Tuning an antibody against an ATP-grasp-modified RiPP

The starting design is an antibody Fv that sits against its target, an ATP-grasp-modified RiPP from Streptomycetaceae, using its heavy-chain loops. All structures and binding changes here are computational predictions, not experimental observations.

Target: MHAQRYQLVFPDRLADDEDVVVVSRTDRSGPGGHPVYSDETGIVQAEISDQDEVRMLPTGGQQQPVQGVQAHPLPD

Starting design: VH: QVQLVQSGAEVKKPGASVKVSCKAFGYTSILNFRHWVRQAPGQGLEWVGWIFMALGITRYAQKFQGRVTMTRDTSISTAYMELSRLRSDDTAVYYCARATYDRLNTMDSWGQGTMVTVSS VL: DIQMTQSPSSVSASVGDRVTIACQASQYISNYLNWYQQRPGKAPQLLIYAATSLHSGVPSRFSGSGSGTDFTLTINSLQPEDFATYYCQQGYSLPLTFGGGTKLEIK

Predicted structure:
Amino acid sequence: MHAQRYQLVFPDRLADDEDVVVVSRTDRSGPGGHPVYSDETGIVQAEISDQDEVRMLPTGGQQQPVQGVQAHPLPD
Amino acid sequence: QVQLVQSGAEVKKPGASVKVSCKAFGYTSILNFRHWVRQAPGQGLEWVGWIFMALGITRYAQKFQGRVTMTRDTSISTAYMELSRLRSDDTAVYYCARATYDRLNTMDSWGQGTMVTVSS
Amino acid sequence: DIQMTQSPSSVSASVGDRVTIACQASQYISNYLNWYQQRPGKAPQLLIYAATSLHSGVPSRFSGSGSGTDFTLTINSLQPEDFATYYCQQGYSLPLTFGGGTKLEIK
Repeated sequence: MHAQRYQLVFPDRLADDEDVVVVSRTDRSGPGGHPVYSDETGIVQAEISDQDEVRMLPTGGQQQPVQGVQAHPLPD
Repeated sequence: QVQLVQSGAEVKKPGASVKVSCKAFGYTSILNFRHWVRQAPGQGLEWVGWIFMALGITRYAQKFQGRVTMTRDTSISTAYMELSRLRSDDTAVYYCARATYDRLNTMDSWGQGTMVTVSS
Repeated sequence: DIQMTQSPSSVSASVGDRVTIACQASQYISNYLNWYQQRPGKAPQLLIYAATSLHSGVPSRFSGSGSGTDFTLTINSLQPEDFATYYCQQGYSLPLTFGGGTKLEIK
């Protein structure tokens, strides 16, 4: 079961990081066939599997791949 | 209190490249944007672009597209701006500025500026 | 691109005066309008965001008003440290754009 919202955790997160990236399910599917999740700005987008595995999706510019982003489901 | 410290002044010839660094001290969440804004001598402020530190996502003003590259190293809270094929009208003070994730287009902390002089 | 027009381009005033600075956007920008102060030889500093909200540590003599296309920065009871150049900036759409600045000089 896919959650409606996830909290994203980045591998380079600093210890005192009070800012949260929350992504919400869209009606789109990513290249792997899983739902696309987006933040309110559209800058942060990810495909998240039913095993909570994350693939960051490009949103433009000279974005570099980022590995090791984790998704934690949020209650609805 | 966030402090942004930029690299020192540069003197370049036309056609060269310059790379300016911007290191953040204090509250250093990776969930922030580093903007670059320039100011030619005696002139106003001109936005160059931003980089989202967490993901390396960039946006550039169209006039710099193809000549500017913004990068970052999250392990040292440092953003970089490289401007290539310099012209004399690129002479300016280049500022970096931080925006929080929730107010991405509000520059709430500014570096001291880096003077880049382009002369033949 | 959204053009930001400031007026006046300069103003002379005395300590204790009230000064207003206008900023007009070429198209609708909601309340996505910031004000910055730049002292000579220094970096800009944020004064006001979201048209009306004071940034942390900014004295209450500064206030902002407006929405849509017409915005005003007001400085009540000018102090010696307020003599600087002031810029508005829209945060509505890319590219981000600044007004031409208003230089506030001591009379």

H: and L: mark the antibody's heavy and light chains, and unprefixed residues belong to the target. Numbering is sequential along each chain.

In the first heavy loop, H:Ile30 and H:Leu31 rest on Phe10 while H:Ser29 hydrogen-bonds to Asp19. The second loop sets H:Leu55 among Phe10, Val44, Met56 and Val66, and H:Arg59 reaches the target's backbone. From the third, H:Tyr101 meets Val21 and Asp39.

1. What happens on changing H:serine 29 to threonine and H:phenylalanine 33 to threonine? Prediction: the pair is expected to weaken binding. H:Thr29 keeps the hydrogen bond to Asp19, but H:Thr33 loses the ring's contact with Ile43. That lost hydrophobic cover probably outweighs new packing between H:Leu104 and Thr41.

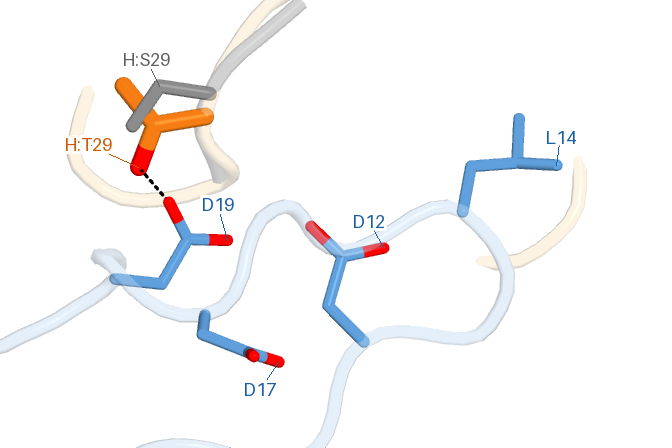
H:serine 29 to threonine near Asp17 and Asp19, with the old side chain gray, the new one orange and target residues blue. The close-ups each come from a single predicted structure, whose polar contacts are dashed; some don't hold up in repeat predictions, and the text doesn't count them.

2. How about H:isoleucine 30 to leucine with H:glycine 56 to lysine? Prediction: this should greatly destabilize the modelled complex. H:Leu30 leaves Phe10 and gains a backbone hydrogen bond to Asp19. H:Lys56, like the glycine, only brushes Gln62 through Gln64. Replacing flexible glycine may strain the loop, but neither mutation is isolated.

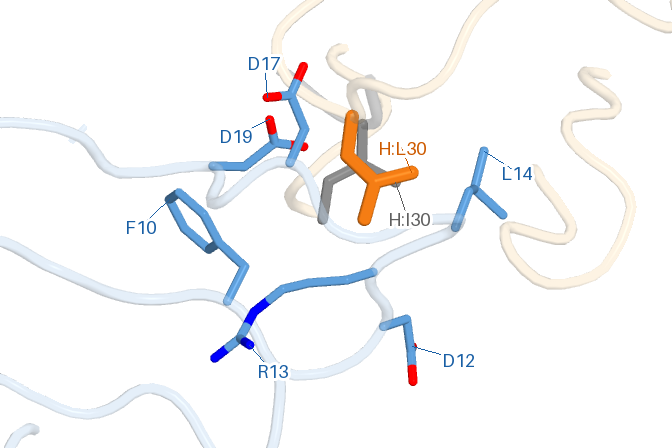
H:isoleucine 30 to leucine beside Phe10, Asp12 and Asp19.

3. What follows from H:isoleucine 57 to threonine plus H:tyrosine 101 to lysine? Prediction: the computed effect is negative. H:Thr57 gains a hydrogen bond to Gln63, while H:Thr58 loses its bond to Gln62. H:Lys101 forms a salt bridge with Asp39 but gives up Val21, so charge pairing may not repay the missing ring.

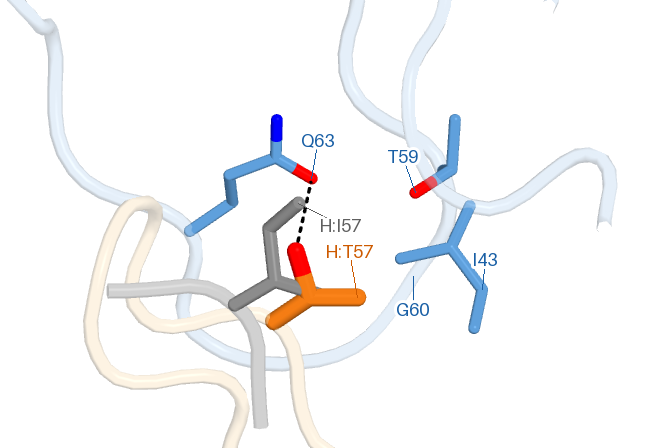
H:isoleucine 57 to threonine among Ile43, Thr59, Gly60 and Gln63.

4. What does H:leucine 31 to phenylalanine do? Prediction: it is expected to diminish binding sharply. The ring reaches the same partners, Phe10, Asp19, Val20 and Val21, but H:Ala54 loses Phe10 and H:Thr58 loses its bond to Gln62. The extra bulk seems to disturb the fit elsewhere.

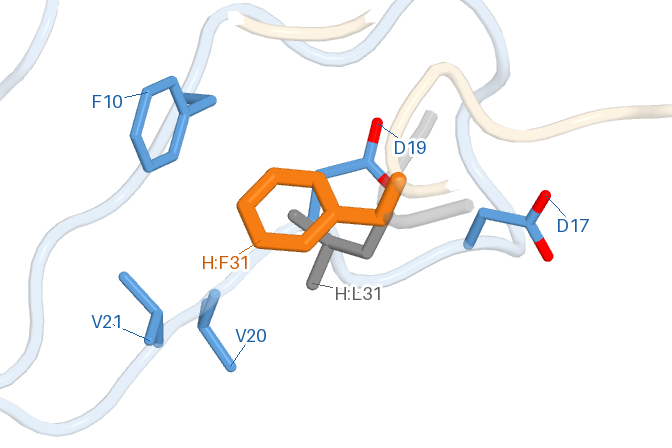
H:leucine 31 to phenylalanine with Phe10, Asp19, Val20 and Val21.

5. How do H:isoleucine 30 to phenylalanine and H:leucine 55 to glutamate fare? Prediction: the modelled effect is strongly negative. The antibody shifts, and H:Phe30 meets Arg13 and Val66 instead of Phe10 and Asp12. H:Glu55 retains only Met56 from leucine's partners. Placing a charge in that greasy patch is a plausible cost.

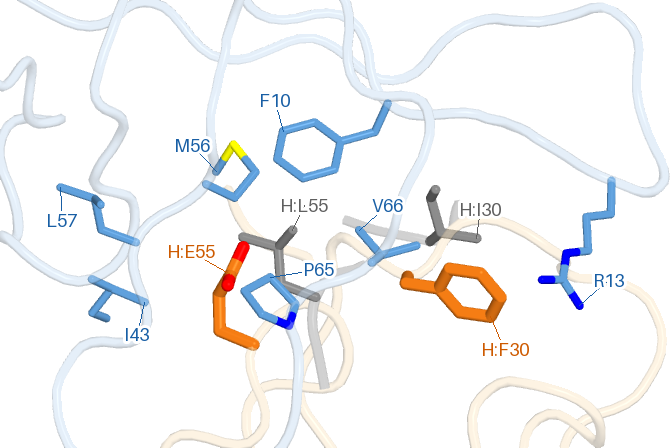
H:leucine 55 to glutamate and H:isoleucine 30 to phenylalanine, with Phe10, Arg13, Met56 and Val66.

6. What about H:isoleucine 30 to asparagine? Prediction: computed binding is essentially unchanged, and the mutation is not kept. Packing against Phe10 and Asp12 gives way to hydrogen bonds with Asp12's backbone and, through the antibody's backbone, Asp19. Polar contacts apparently compensate, so leaving Phe10 is unlikely to explain mutant 2 alone.

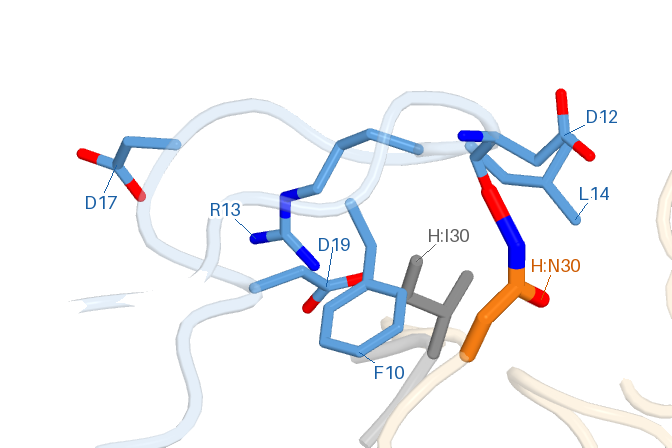
H:isoleucine 30 to asparagine near Phe10, Asp12 and Asp19.

7. What does H:isoleucine 57 to threonine do by itself? Prediction: it is expected to strengthen binding, and this becomes the working design. Threonine still lies against Ile43 and Gln63 and adds a hydrogen bond to Gln63, which seems to suit this partly polar spot. H:Phe52 gains Ile43, and H:Leu55 bonds backbone to backbone with Gln64. This points to H:Lys101 as the liability in mutant 3.

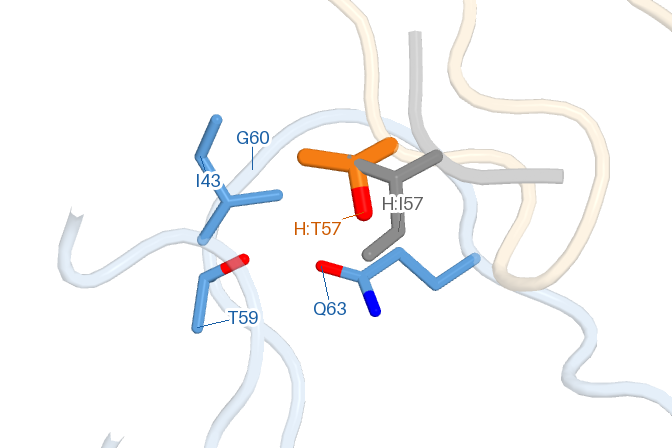
H:isoleucine 57 to threonine beside Ile43 and Gln63.

8. What comes of H:serine 29 to glycine with H:tryptophan 50 to tyrosine? Prediction: together they are expected to weaken binding greatly. H:Gly29 lacks the hydroxyl that bonded to Asp19, and the smaller H:Tyr50 only grazes Ile43, where tryptophan packed. Either loss could matter.

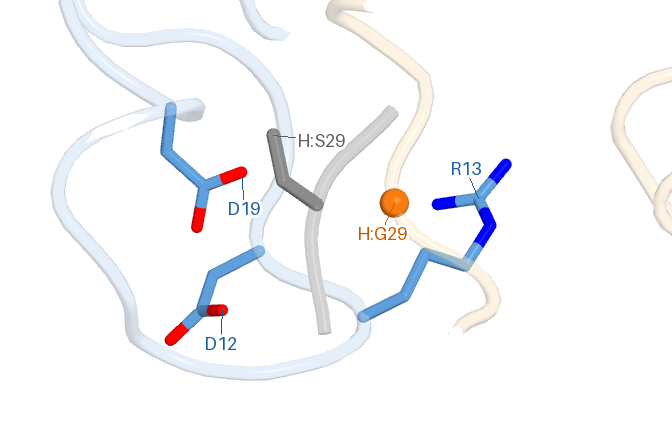
H:serine 29 to glycine near Asp12, Arg13 and Asp19.

9. How does H:aspartate 102 to leucine fare? Prediction: it destabilizes the modelled complex. The aspartate has no lasting target contact, and leucine merely skims Asp19. H:Tyr101 gains contacts with Asp19, H:Ser29 switches from Asp19 to Asp17, and H:Leu31 loses Val20. The cost may lie in this rearrangement.

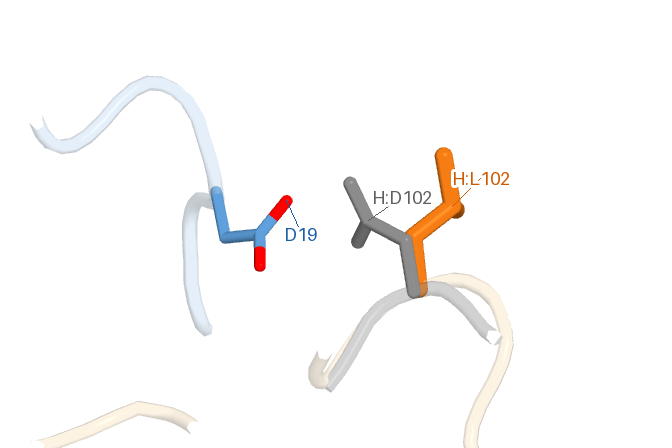
H:aspartate 102 to leucine beside Asp19.

10. What about H:serine 29 to arginine with H:leucine 55 to histidine? Prediction: the computed effect is large and negative. H:Arg29 trades the Asp19 hydrogen bond for a salt bridge with Asp17. H:His55 bonds to Leu57's backbone but abandons Phe10, Val44 and Gln64. New polar contacts may be poor substitutes for leucine's hydrophobic fit.

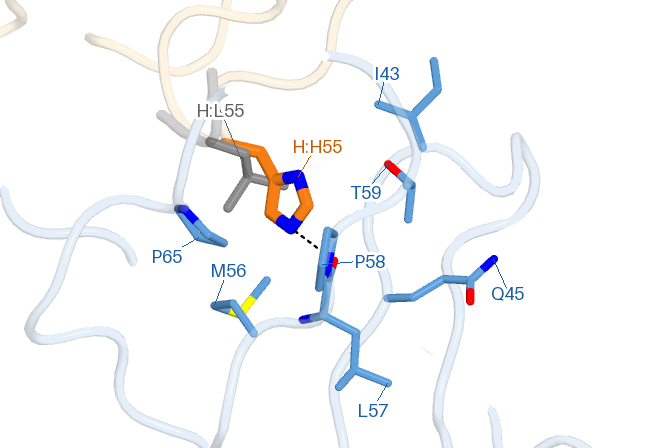
H:leucine 55 to histidine among Met56, Leu57, Pro58 and Pro65.

11. What happens when H:threonine 100 to isoleucine accompanies H:aspartate 102 to leucine? Prediction: the pair is expected to boost binding, and both join H:Thr57 in the working design. Neither original residue holds the target, and afterward H:Ile100 only brushes Asp19. Elsewhere, H:Ile30 gains Phe10 and H:Thr71 gains Gln63, while H:Leu31, H:Leu55 and H:Thr57 shed contacts. Comparison with mutant 9 implicates H:Ile100, alone or in concert with H:Leu102, though direct contacts do not explain why.

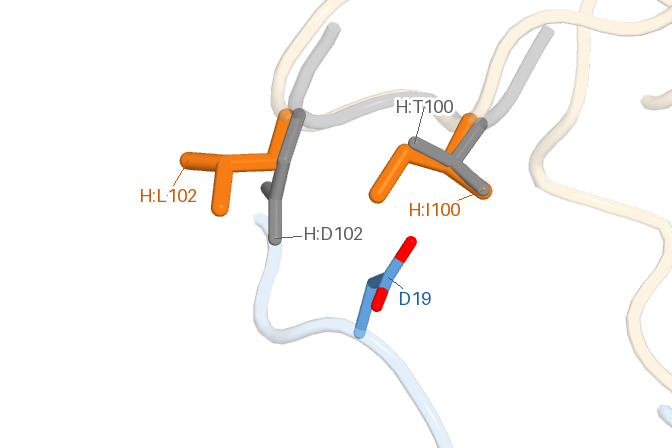
H:threonine 100 to isoleucine and H:aspartate 102 to leucine, with Asp19.

12. What does H:arginine 59 to lysine do? Prediction: it severely weakens computed binding. Arginine hydrogen-bonds to the backbone of Thr59, whereas lysine finds no stable partner. Both are positive, so arginine's reach and hydrogen-bonding geometry probably matter more than its charge.

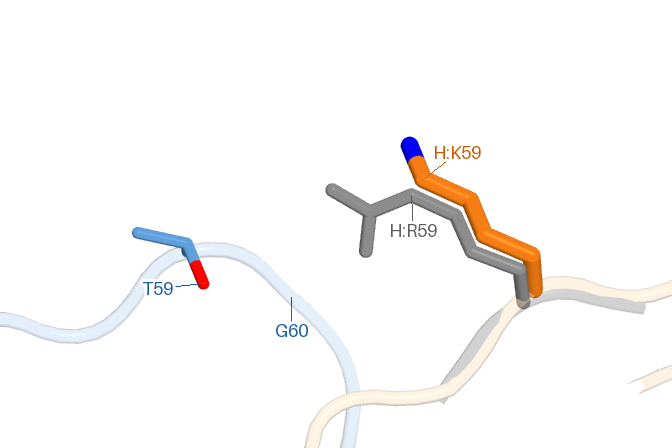
H:arginine 59 to lysine near Thr59 and Gly60.

13. How do H:arginine 59 to phenylalanine and H:leucine 104 to aspartate fare? Prediction: they greatly destabilize the modelled complex. H:Phe59 cannot supply the bond to Thr59, a likely cost given mutant 12, and H:Ile30 and H:Ala54 lose Val66. H:Asp104, like the leucine, stays at the fringe of Thr41 and Ile43.

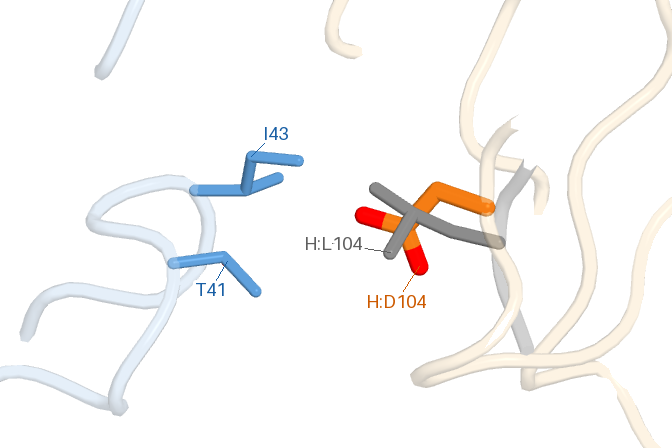
H:leucine 104 to aspartate beside Thr41 and Ile43.

14. What follows from H:serine 29 to glutamate? Prediction: the computed effect is about neutral, and the working design stands. Serine now only skirts Asp12 and Asp17. Glutamate forms a salt bridge with Arg13 but sits near the negative Asp17, so attraction and repulsion may cancel.

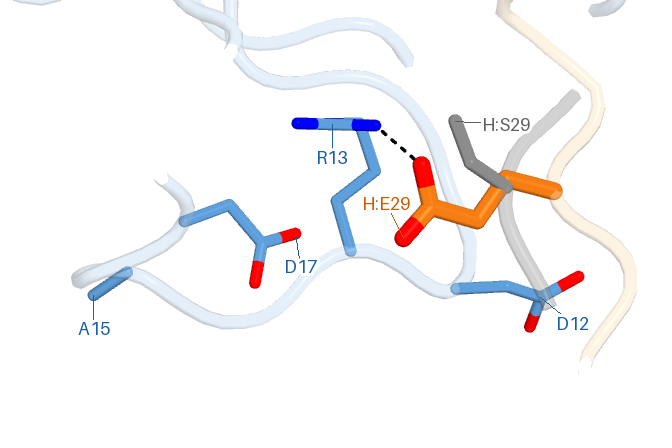
H:serine 29 to glutamate near Asp12, Arg13 and Asp17.

15. What about H:threonine 28 to valine with H:leucine 55 to tyrosine? Prediction: this is expected to diminish binding steeply. H:Val28 loses threonine's contact with Leu14. H:Tyr55 keeps Val44, Met56 and Pro65, extends its packing, and bonds to the backbones of Gln45 and Leu57. Losing Leu14 or accommodating the ring may outweigh those gains.

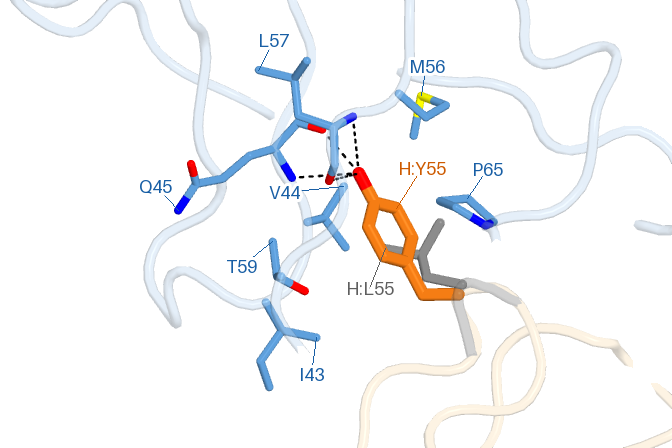
H:leucine 55 to tyrosine among Val44, Gln45, Met56 and Leu57.

16. What comes of H:isoleucine 51 to threonine plus H:leucine 55 to phenylalanine? Prediction: the modelled effect is strongly negative. H:Thr51 loses a glancing touch on Gln63. H:Phe55 drops Pro65 but adds Phe10, Gln63, Val66 and a backbone bond to Gln64. Meanwhile H:Ile30 loses Phe10, H:Ala54 loses Val66 and H:Thr57 loses Ile43. The ring may crowd its neighbors, or H:Thr51 may support the loop less well.

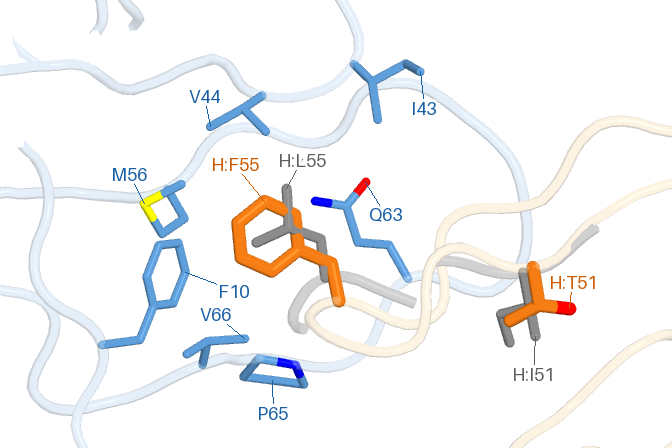
H:leucine 55 to phenylalanine and H:isoleucine 51 to threonine, with Phe10, Val44, Met56 and Gln63.

The best design overall is mutant 11, carrying H:Thr57, H:Ile100 and H:Leu102. Together they are predicted to strengthen binding greatly over the start.

Final design: VH: QVQLVQSGAEVKKPGASVKVSCKAFGYTSILNFRHWVRQAPGQGLEWVGWIFMALGTTRYAQKFQGRVTMTRDTSISTAYMELSRLRSDDTAVYYCARAIYLRLNTMDSWGQGTMVTVSS VL: DIQMTQSPSSVSASVGDRVTIACQASQYISNYLNWYQQRPGKAPQLLIYAATSLHSGVPSRFSGSGSGTDFTLTINSLQPEDFATYYCQQGYSLPLTFGGGTKLEIK

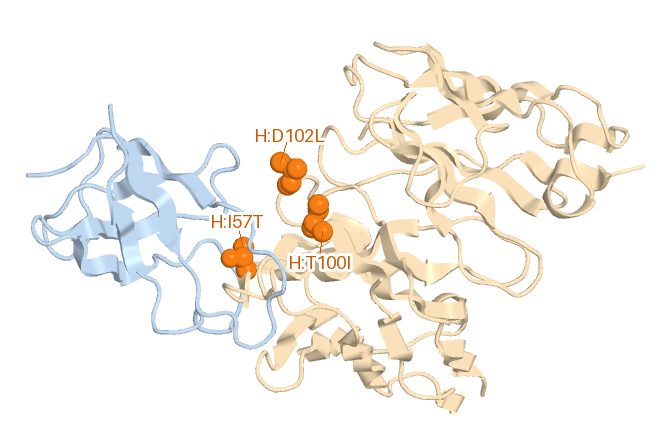
The final complex, with the target pale blue, the antibody pale orange and side chains that differ from the start as orange spheres.

For this target, the predictions favor closely fitted hydrophobic side chains edged with hydrogen bonds. H:Leu31 covers Phe10 and Val21, the aromatic H:Phe33, H:Trp50 and H:Phe52 gather around Ile43, and H:Leu55 lies against Val44, Met56 and Pro65. At the edges, they favor a small hydroxyl-bearing residue at H:57, arginine at H:59 to reach the target's backbone, and tyrosine at H:101 to combine packing with a bond to Asp39. Isoleucine at H:100 with leucine at H:102 is also favored, despite little direct contact.

Glutamate at H:29 and asparagine at H:30 appear tolerated. The predictions argue against phenylalanine at H:31, replacing H:Arg59, or introducing H:Leu102 alone. They also discourage shrinking the aromatics at H:33 and H:50, putting lysine at H:101, or placing a charge or ring at H:55, although those mutations only appear alongside others.